# Replacements at the interface of a nanobody with UPF0235 protein ENN38_01150

The surface covered by the nanobody brought together three parts of the target, the UPF0235 protein ENN38_01150 from Actinomycetota: its amino terminus, a short strand with the loop that follows it, and a helical stretch near its carboxyl terminus.

Target sequence: MLDIKEHKSGIVLPIYVQIRSSRAGISEVAKDCLKIRVCSLAKEGKANRETVKILAKLFKVPKSKISILSGETARHKRILIQDVSKDYILMILEKYVFL

Starting nanobody sequence: EVQLVESGGGLVQPGGSLRLSCAASGRTSSINLMAWFRQAPGQEREFVAGISFVLDSLLYADSVRGRFTNSRDNSKNTLYLQMNSLRAEDTAVYYCAAALSLRPGRPLAPERMDYWGQGTLVTVSS

Structure prediction before any mutation:
């Protein structure tokens, strides 16, 4: 199962950010992380804003409820998403991948 | 590496039942999806049923929904396909397959599978 951690205010989602992509979006789902493509040339700044935008749209939550707990300058990031359950995250990902 | 070995195929009458097994060995902890495909003579391999371990989901082709059931034995790394109410059109070689990741856009296509078994023949004939 995707390594989503419980958090007192929501969940922590492990992601891997692939920069310099021609198309932004989710590239794959694996047990260790959710892989996200971004068009940005750097791993921080614009890439972080683009990542938050993609996740907010996918999970239908405000950007203000999404923050980077670790890896702000790295490709591997831990993302806090507030006020959602692990089951909700898995349900959305299932629909996105298979439907 | 991962190795997949199917068993349980055979000859059965229409309306009958069979249970297929797929034993996985090797680096099985890296598998995110296991699935059954089938191939009838002159046809392409088609998806039958699967289990997404990363998303904890059961997946079925429309042609088998309600008749076939996937299950697994966690202690033996074995995937089962229970096939009930079998029909002549279910006659095929059944293959077990595994994928290391899930990608949007045809995640259940045969070309998305990383490992394949050698197949087990199921014949449904009166």
């Amino acid at each position: 199962m995707l390594d989503i951690k419980e958090h007192k205010s929501g969940i922590v989602l492990p992601i891997y950010v692939q920069i310099r992509s021609s198309r932004a979006g989710i590239s794959e789902v694996a047990k260790d992380c959710l892989k996200i493509r971004v068009c940005s040339l750097a791993k921080e700044g614009k890439a972080n804003r683009e990542t938050v935008k993609i996740l907010a749209k996918l999970f239908k939550v405000p950007k203000s409820k999404i923050s980077i707990l670790s890896g702000e300058t790295a490709r591997h990031k831990r993302i806090l998403i507030q006020d959602v359950s692990k089951d909700y995250i898995l349900m959305i990902l299932e629909k996105y991948v298979f439907l | 590496e991962v190795q997949l070995v199917e068993s349980g195929g055979g000859l059965v009458q229409p309306g009958g039942s069979l249970r297929l097994s797929c034993a996985a060995s090797g680096r099985t902890s890296s598998i995110n999806l296991m699935a059954w495909f089938r191939q009838a003579p002159g046809q392409e391999r088609e998806f039958v049923a699967g289990i997404s371990f990363v998303l904890d989901s059961l997946l079925y082709a429309d042609s088998v929904r309600g008749r076939f059931t996937n299950s697994r034995d966690n202690s033996k790394n074995t995937l089962y396909l229970q096939m009930n109410s079998l029909r002549a059109e279910d006659t095929a070689v059944y293959y077990c397959a595994a994928a290391l990741s899930l990608r949007p856009g045809r995640p259940l296509a045969p070309e998305r599978m990383d490992y394949w078994g050698q197949g087990t023949l199921v014949t449904v004939s009166s």

Residues are numbered sequentially along each chain, not by an antibody scheme. Of the three binding loops, CDR1 initially lay against target Lys31, CDR2 reached from target Met1 to Glu94 and Phe98 on the helix, and CDR3 bridged that helix and the strand at target Glu28 and Val29. All structures and effects on binding described here were computed, not measured in a laboratory.

## Trial 1: S57A

Ser57 in CDR2 rested against target Glu94 and formed a hydrogen bond with it. When S57A was introduced into the starting design, predicted binding held roughly steady, and the replacement was not kept. Alanine still touched Glu94 without the hydrogen bond, suggesting that the hydroxyl contributed little.

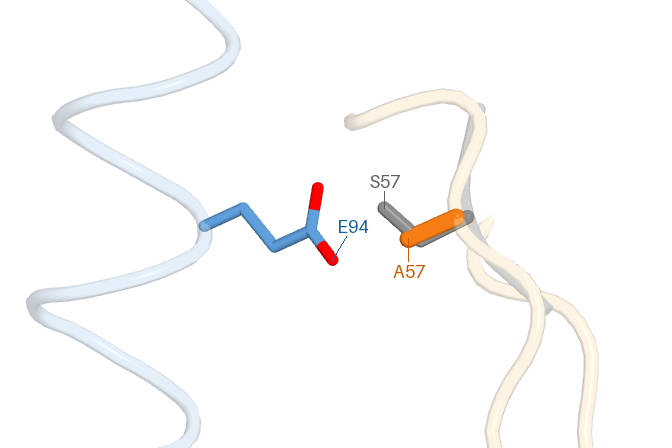
S57A beside target Glu94, with the old side chain in gray, the new one in orange and the target in blue. In every panel, a dashed line is a polar contact in that particular model; the text counts only contacts that most of the models share.

## Trial 2: S57E, L59S and R103A

Binder Ser57 contacted target Glu94, Leu59 in CDR2 lay on target Phe98, and Arg103 in CDR3 formed a salt bridge with target Glu28. Replacing them together seemed to diminish predicted affinity greatly, so the starting design remained. No reliable pose emerged. Charge repulsion, lost hydrophobic contact and the missing salt bridge were all plausible causes, but could not be separated.

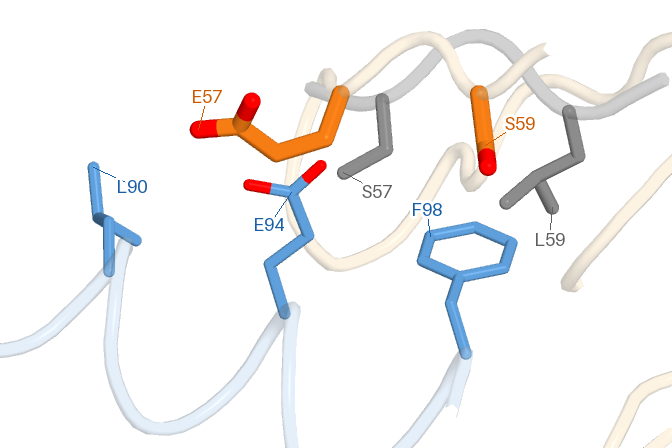
S57E and L59S with target Leu90, Glu94 and Phe98.

## Trial 3: L102A

Leu102 in CDR3 touched target Phe98, while its backbone was hydrogen-bonded to that of target Val29. The sequence containing L102A was predicted to bind far more loosely and was discarded. It could not be placed with confidence. Because alanine can make the same backbone bond, the loss probably reflected the missing hydrophobic bulk.

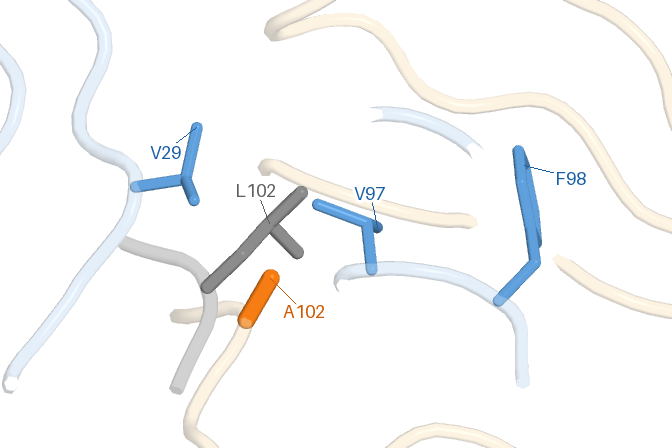
L102A with target Val29, Val97 and Phe98.

## Trial 4: N32T

Asn32 in CDR1 lay against target Lys31. With N32T made in this binder, computed binding stayed about the same, and asparagine was retained. Threonine touched target Ala30 instead, while binder Val54 lost that contact and binder Ile31 lost its backbone hydrogen bond to Lys31. The rearrangement apparently offered no net advantage.

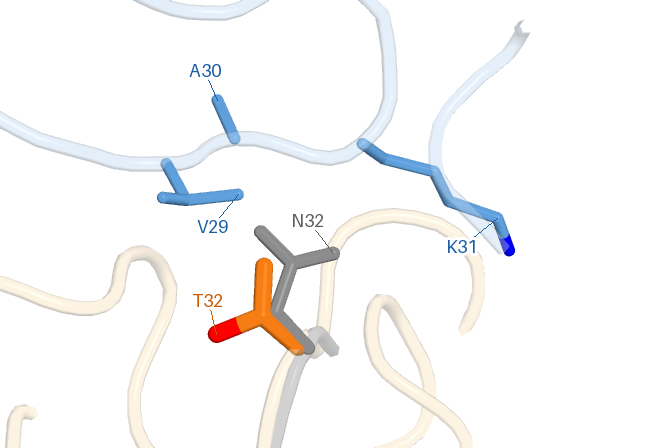
N32T with target Val29, Ala30 and Lys31.

## Trial 5: S30W, S52R and L55M

Ser30 in CDR1 had no consistent partner. In CDR2, Ser52 touched target Phe98, and Leu55 touched target Leu93, Glu94 and Phe98. For this combination, predicted binding went up, making it the best design so far.

Trp30 lay against target Lys31, and Arg52 reached both Glu94 and Phe98. Met55 contacted target Met91 and Glu94, with a backbone hydrogen bond to the latter. Binder Val54 gained contact with target Met1 and Leu90, and binder Pro104 with target Val97, although backbone hydrogen bonds to Lys31 and Met1 were lost. Broader packing and a positive charge near Glu94 may have helped, but no single replacement could be credited.

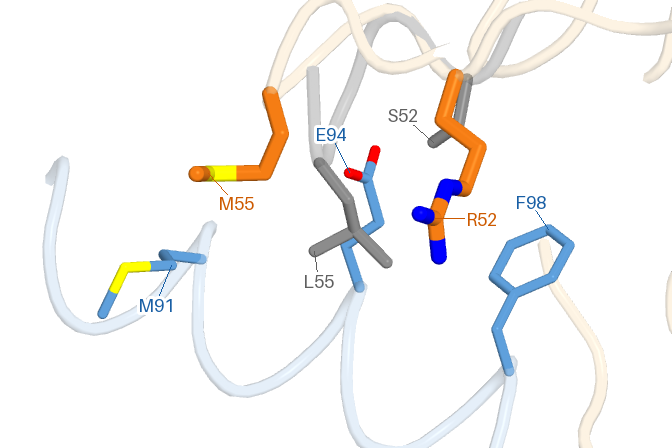
L55M and S52R with target Met91, Glu94 and Phe98, the old binder superimposed on the new pose.

## Trial 6: P104L

Pro104 in CDR3 sat against target Tyr96 and Val97. When P104L was introduced into the best design so far, predicted binding declined sharply, and proline stayed. The variant had no dependable pose. The compact, rigid proline ring may have shaped the loop to fit the end of the helix.

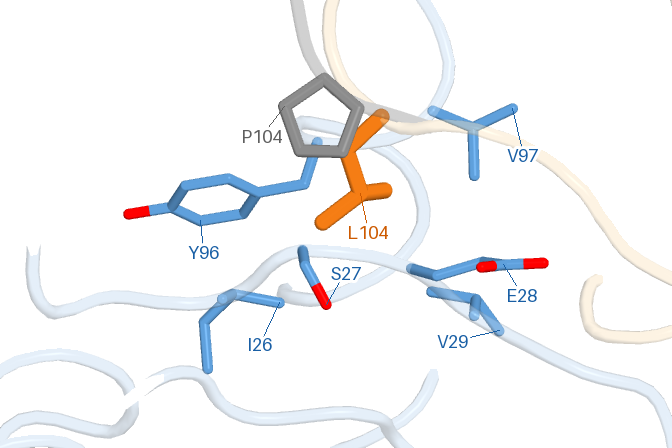
P104L with target Ile26 to Val29, Tyr96 and Val97.

## Trial 7: L33I, M55W and L59P

Leu33 in CDR1 grazed target Phe98, binder Leu59 lay against it, and binder Met55 contacted target Met91 and Glu94. These replacements seemed to diminish modelled affinity and were dropped. Trp55 touched target Leu90, Leu93, Glu94 and Phe98 and hydrogen-bonded to the Leu90 backbone, but Ile33 and Pro59 made no lasting contact, and binder Ser101 lost its hold on target Glu28. Such losses may have outweighed the tryptophan's contacts, although responsibility could not be assigned.

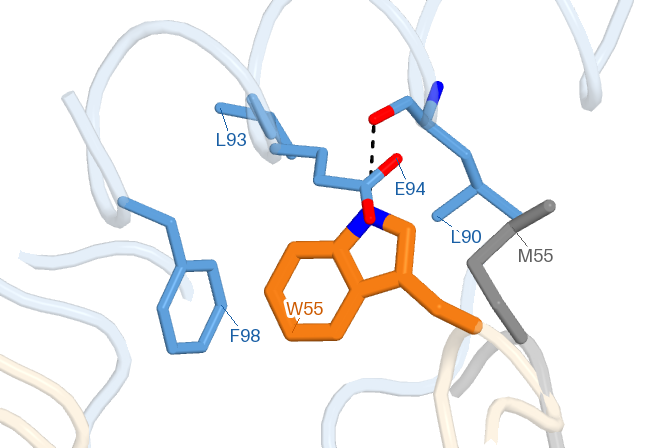
M55W with target Leu90, Leu93, Glu94 and Phe98, the old binder superimposed on the new pose.

## Trial 8: G105F

Gly105 in CDR3 only brushed target Val97. The sequence containing G105F was predicted to bind more loosely and was set aside. Phenylalanine found no stable partner, and binder Met55 lost its packing against target Glu94. The contacts explained little, though the loop may have needed glycine's backbone freedom.

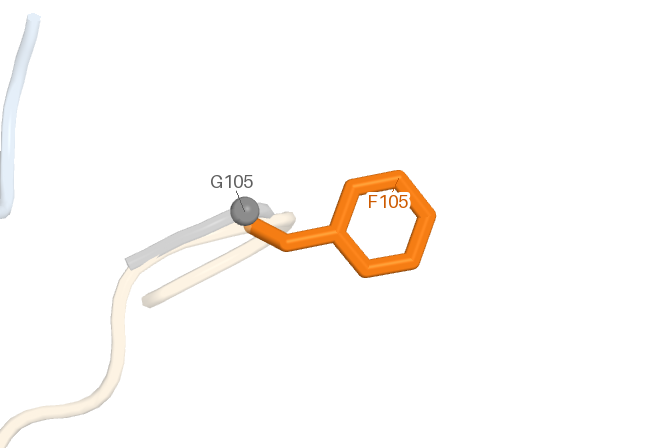
G105F, with no target residue near enough to be drawn.

## Trial 9: S101I

Ser101 in CDR3 touched target Glu28 and Ala30 and hydrogen-bonded to Glu28. Once S101I was made, predicted binding went up, and this became the best design so far. Isoleucine packed against Glu28 without the hydrogen bond. Elsewhere, binder Trp30 reached target Asp32, binder Asn32 bonded to the backbone of target Met1, and binder Leu102 also touched Met1. A moderately larger nonpolar side chain may have seated the neighboring loops better.

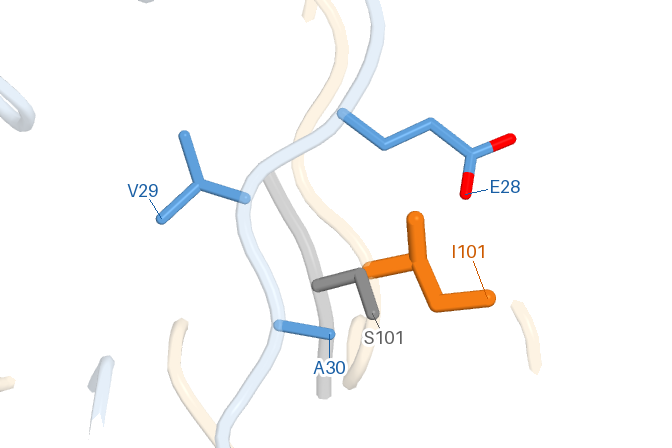
S101I with target Glu28, Val29 and Ala30.

## Trial 10: I101F

The binder's new Ile101 lay against target Glu28. For I101F, computed binding went down steeply, so isoleucine was kept. No trustworthy pose was obtained. A site that accepted serine and favored isoleucine probably lacked room for a rigid aromatic ring.

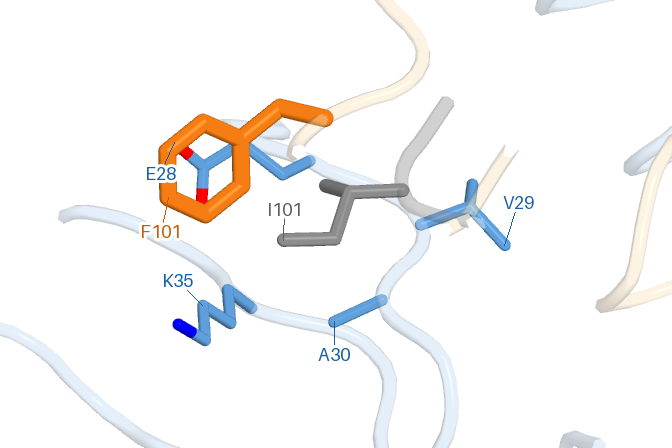
I101F with target Glu28, Val29, Ala30 and Lys35.

## Trial 11: M55F

Binder Met55 now contacted target Met91 and Lys95. When M55F was introduced, predicted binding declined greatly, and methionine was retained. Phenylalanine lay instead against target Val29, Leu93, Glu94 and Phe98. CDR1 regained its original backbone bonds to target Lys31, but lost the Trp30 contacts and the bond from Asn32 to target Met1. Like leucine and tryptophan before it, phenylalanine settled toward Leu93 and Phe98, perhaps drawing the binder into a less favorable position.

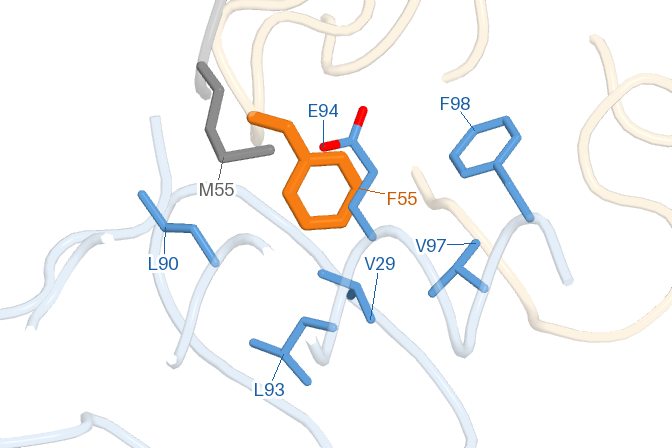
M55F with target Val29, Leu93, Glu94, Phe98 and their neighbors, the old binder superimposed on the new pose.

## Trial 12: S57G, L59Y and L102Y

Binder Ser57 skimmed target Glu94, and binder Leu59 touched target Phe98. Binder Leu102 contacted target Met1, Val97 and Phe98 and paired with the Val29 backbone. Together the replacements seemed to diminish predicted affinity severely, and none was adopted. No pose could be assigned reliably. The tyrosines may have crowded Phe98, though an effect of the glycine could not be excluded.

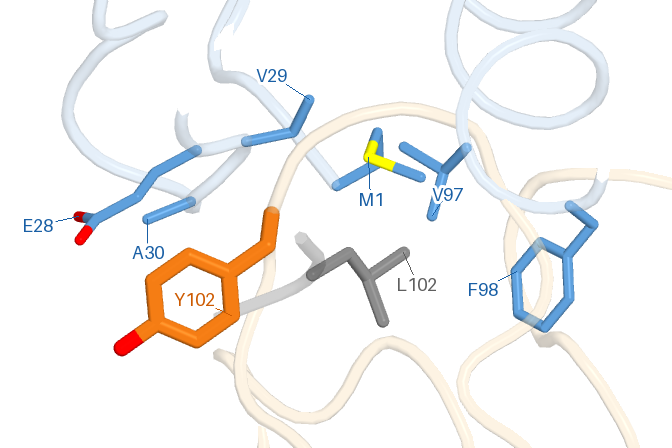
L102Y with target Met1, Glu28 to Ala30, Val97 and Phe98, the variant superimposed on the earlier pose.

## Trial 13: N32Y

By this stage, binder Asn32 touched target Met1 and hydrogen-bonded to its backbone. The sequence containing N32Y was predicted to bind more tightly and became the best design so far. Tyrosine lay against target Met1 and Val29 and bonded to the backbone of target Leu2. Binder Ser29 gained a backbone pairing with Met1, while binder Trp30 and Leu102 lost contact with target Asp32 and Met1, respectively. Tyrosine probably offered a combination of reach, packing surface and hydrogen bonding that asparagine and threonine lacked.

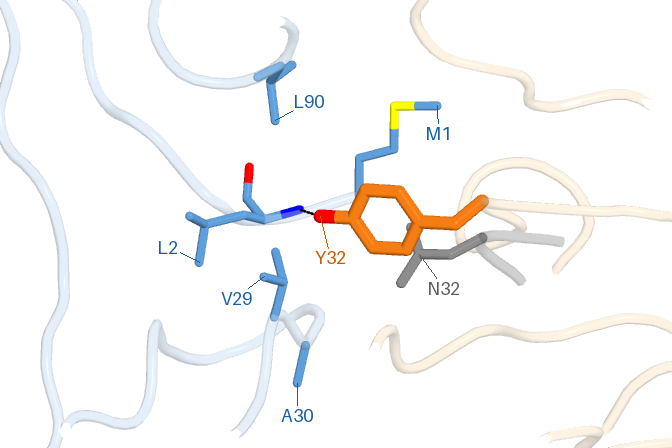
N32Y with target Met1, Leu2, Val29, Ala30 and Leu90.

## Trial 14: L102A

Binder Leu102 now touched target Val29, Val97 and Phe98 and still paired with the Val29 backbone. With L102A made in this background, predicted binding went down, and leucine stayed. Alanine preserved the backbone bond but packed only against Val97, and binder Tyr32 shifted from target Leu2 and Val29 toward Phe98. The penalty was smaller than in trial 3, and the surviving bond supported the inference that the side chain itself mattered.

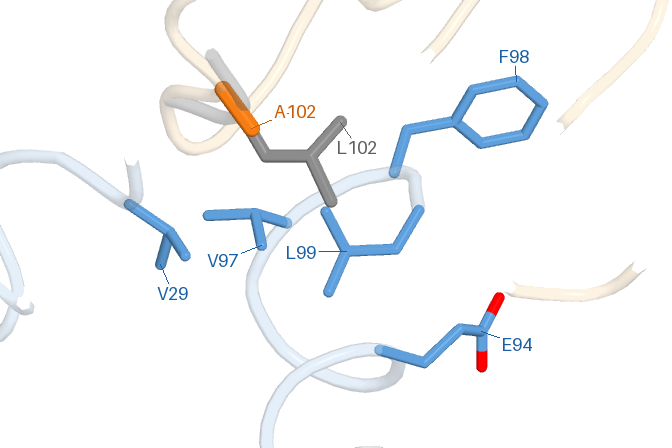
L102A with target Val29, Glu94, Val97, Phe98 and Leu99.

## Trial 15: W30S, I31K and P104V

In the binder, Trp30 rested on target Lys31, Ile31 grazed target Met1, and Pro104 met target Tyr96 and Val97. For this set, predicted binding fell a long way, and it was rejected. Its placement was too uncertain to read contacts. Losing proline could have sufficed, given trial 6, but the CDR1 replacements may also have contributed.

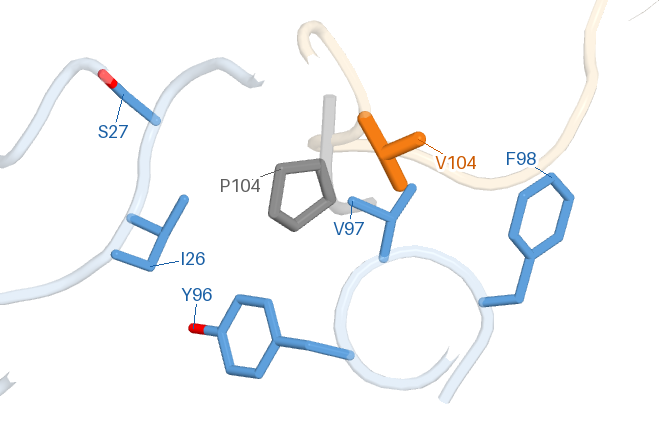
P104V with target Ile26, Ser27 and Tyr96 to Phe98, the variant superimposed on the earlier pose.

## Trial 16: R52Y

Binder Arg52 lay against target Glu94 and Phe98. When R52Y was introduced, computed binding declined sharply, so arginine remained. Tyrosine touched the same residues and binder Ser57 gained contacts with both, but binder Leu102, Pro107 and Leu108 all lost Phe98. The ring may have disrupted CDR3 packing that both serine and arginine had allowed.

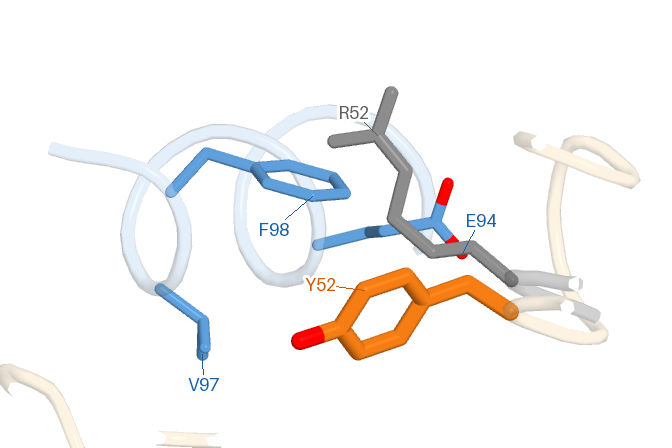
R52Y with target Glu94, Val97 and Phe98.

## Trial 17: V54I

Val54 in CDR2 touched target Met1, Leu90 and Glu94, with a backbone hydrogen bond to Glu94. V54I seemed to leave predicted affinity essentially intact and was not carried forward. Isoleucine reproduced these contacts, and binder Tyr32 gained a hydrogen bond to the backbone of target Ala30. The extra carbon was apparently tolerated without clear benefit.

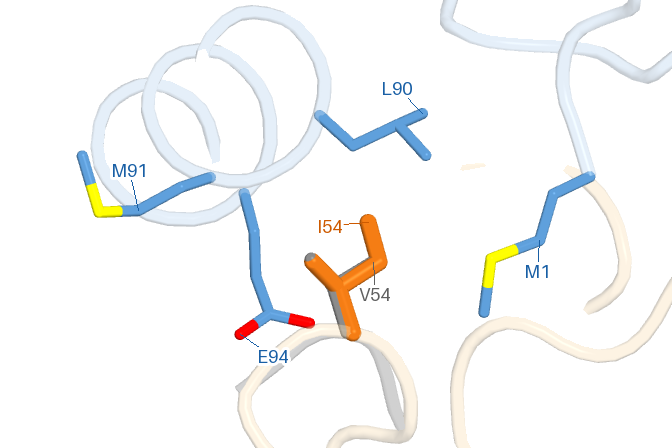
V54I with target Met1, Leu90, Met91 and Glu94.

## Trial 18: R103N

Binder Arg103 lay along target Glu28 and formed a salt bridge with it. The sequence containing R103N was predicted to bind much more loosely and was discarded. No credible pose was found. Short, neutral asparagine could not supply the charge pairing, a likely cause that also fitted the loss of this arginine in trial 2.

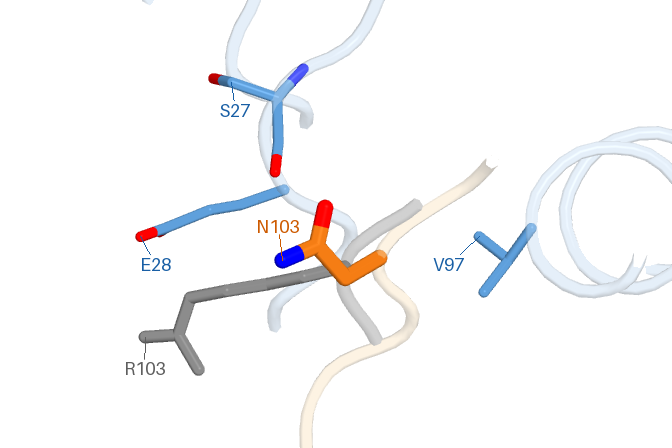
R103N with target Ser27, Glu28 and Val97, the variant superimposed on the earlier pose.

## The design carrying S30W, N32Y, S52R, L55M and S101I

The best design overall arose in trial 13. It was predicted to bind far better than the starting nanobody, and its interface was modelled with confidence.

Final sequence: EVQLVESGGGLVQPGGSLRLSCAASGRTSWIYLMAWFRQAPGQEREFVAGIRFVMDSLLYADSVRGRFTNSRDNSKNTLYLQMNSLRAEDTAVYYCAAALILRPGRPLAPERMDYWGQGTLVTVSS

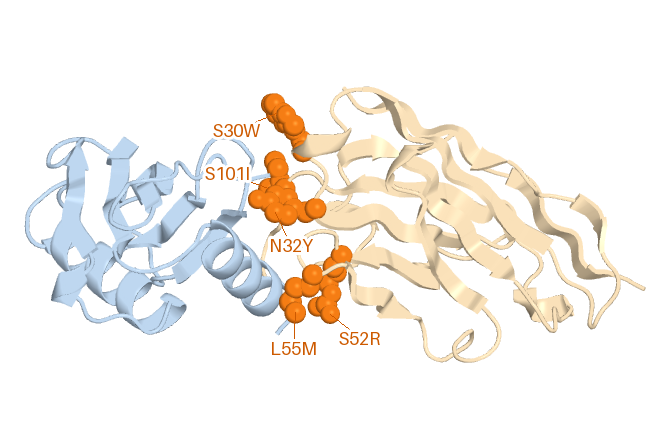
The whole final complex, with the target in pale blue, the binder in pale orange and side chains that differ from the start as orange spheres.

The predictions favored a binder that surrounded target Val97 and Phe98 with nonpolar side chains while holding the strand at Glu28 and Val29. Binder Leu102 linked these patches, with Leu33, Leu59, Pro107 and Leu108 completing the cover of Phe98. In CDR3, the preferred residues were a medium-sized aliphatic at 101, leucine at 102, arginine at 103 opposite target Glu28, proline at 104 and glycine at 105.

In the other loops, the predictions favored tyrosine at binder position 32, reaching the target's amino terminus, and long, flexible arginine and methionine at 52 and 55 against the helix. The latter two entered together with Trp30, so their individual gains over the starting residues remained unknown. Position 54 accepted valine or isoleucine, and the hydroxyl at 57 appeared dispensable in the starting design. The changes to avoid, by these predictions, were aromatic rings at 52, 55, 101 and 105, shortening Leu102, replacing Pro104 and removing the charge of Arg103.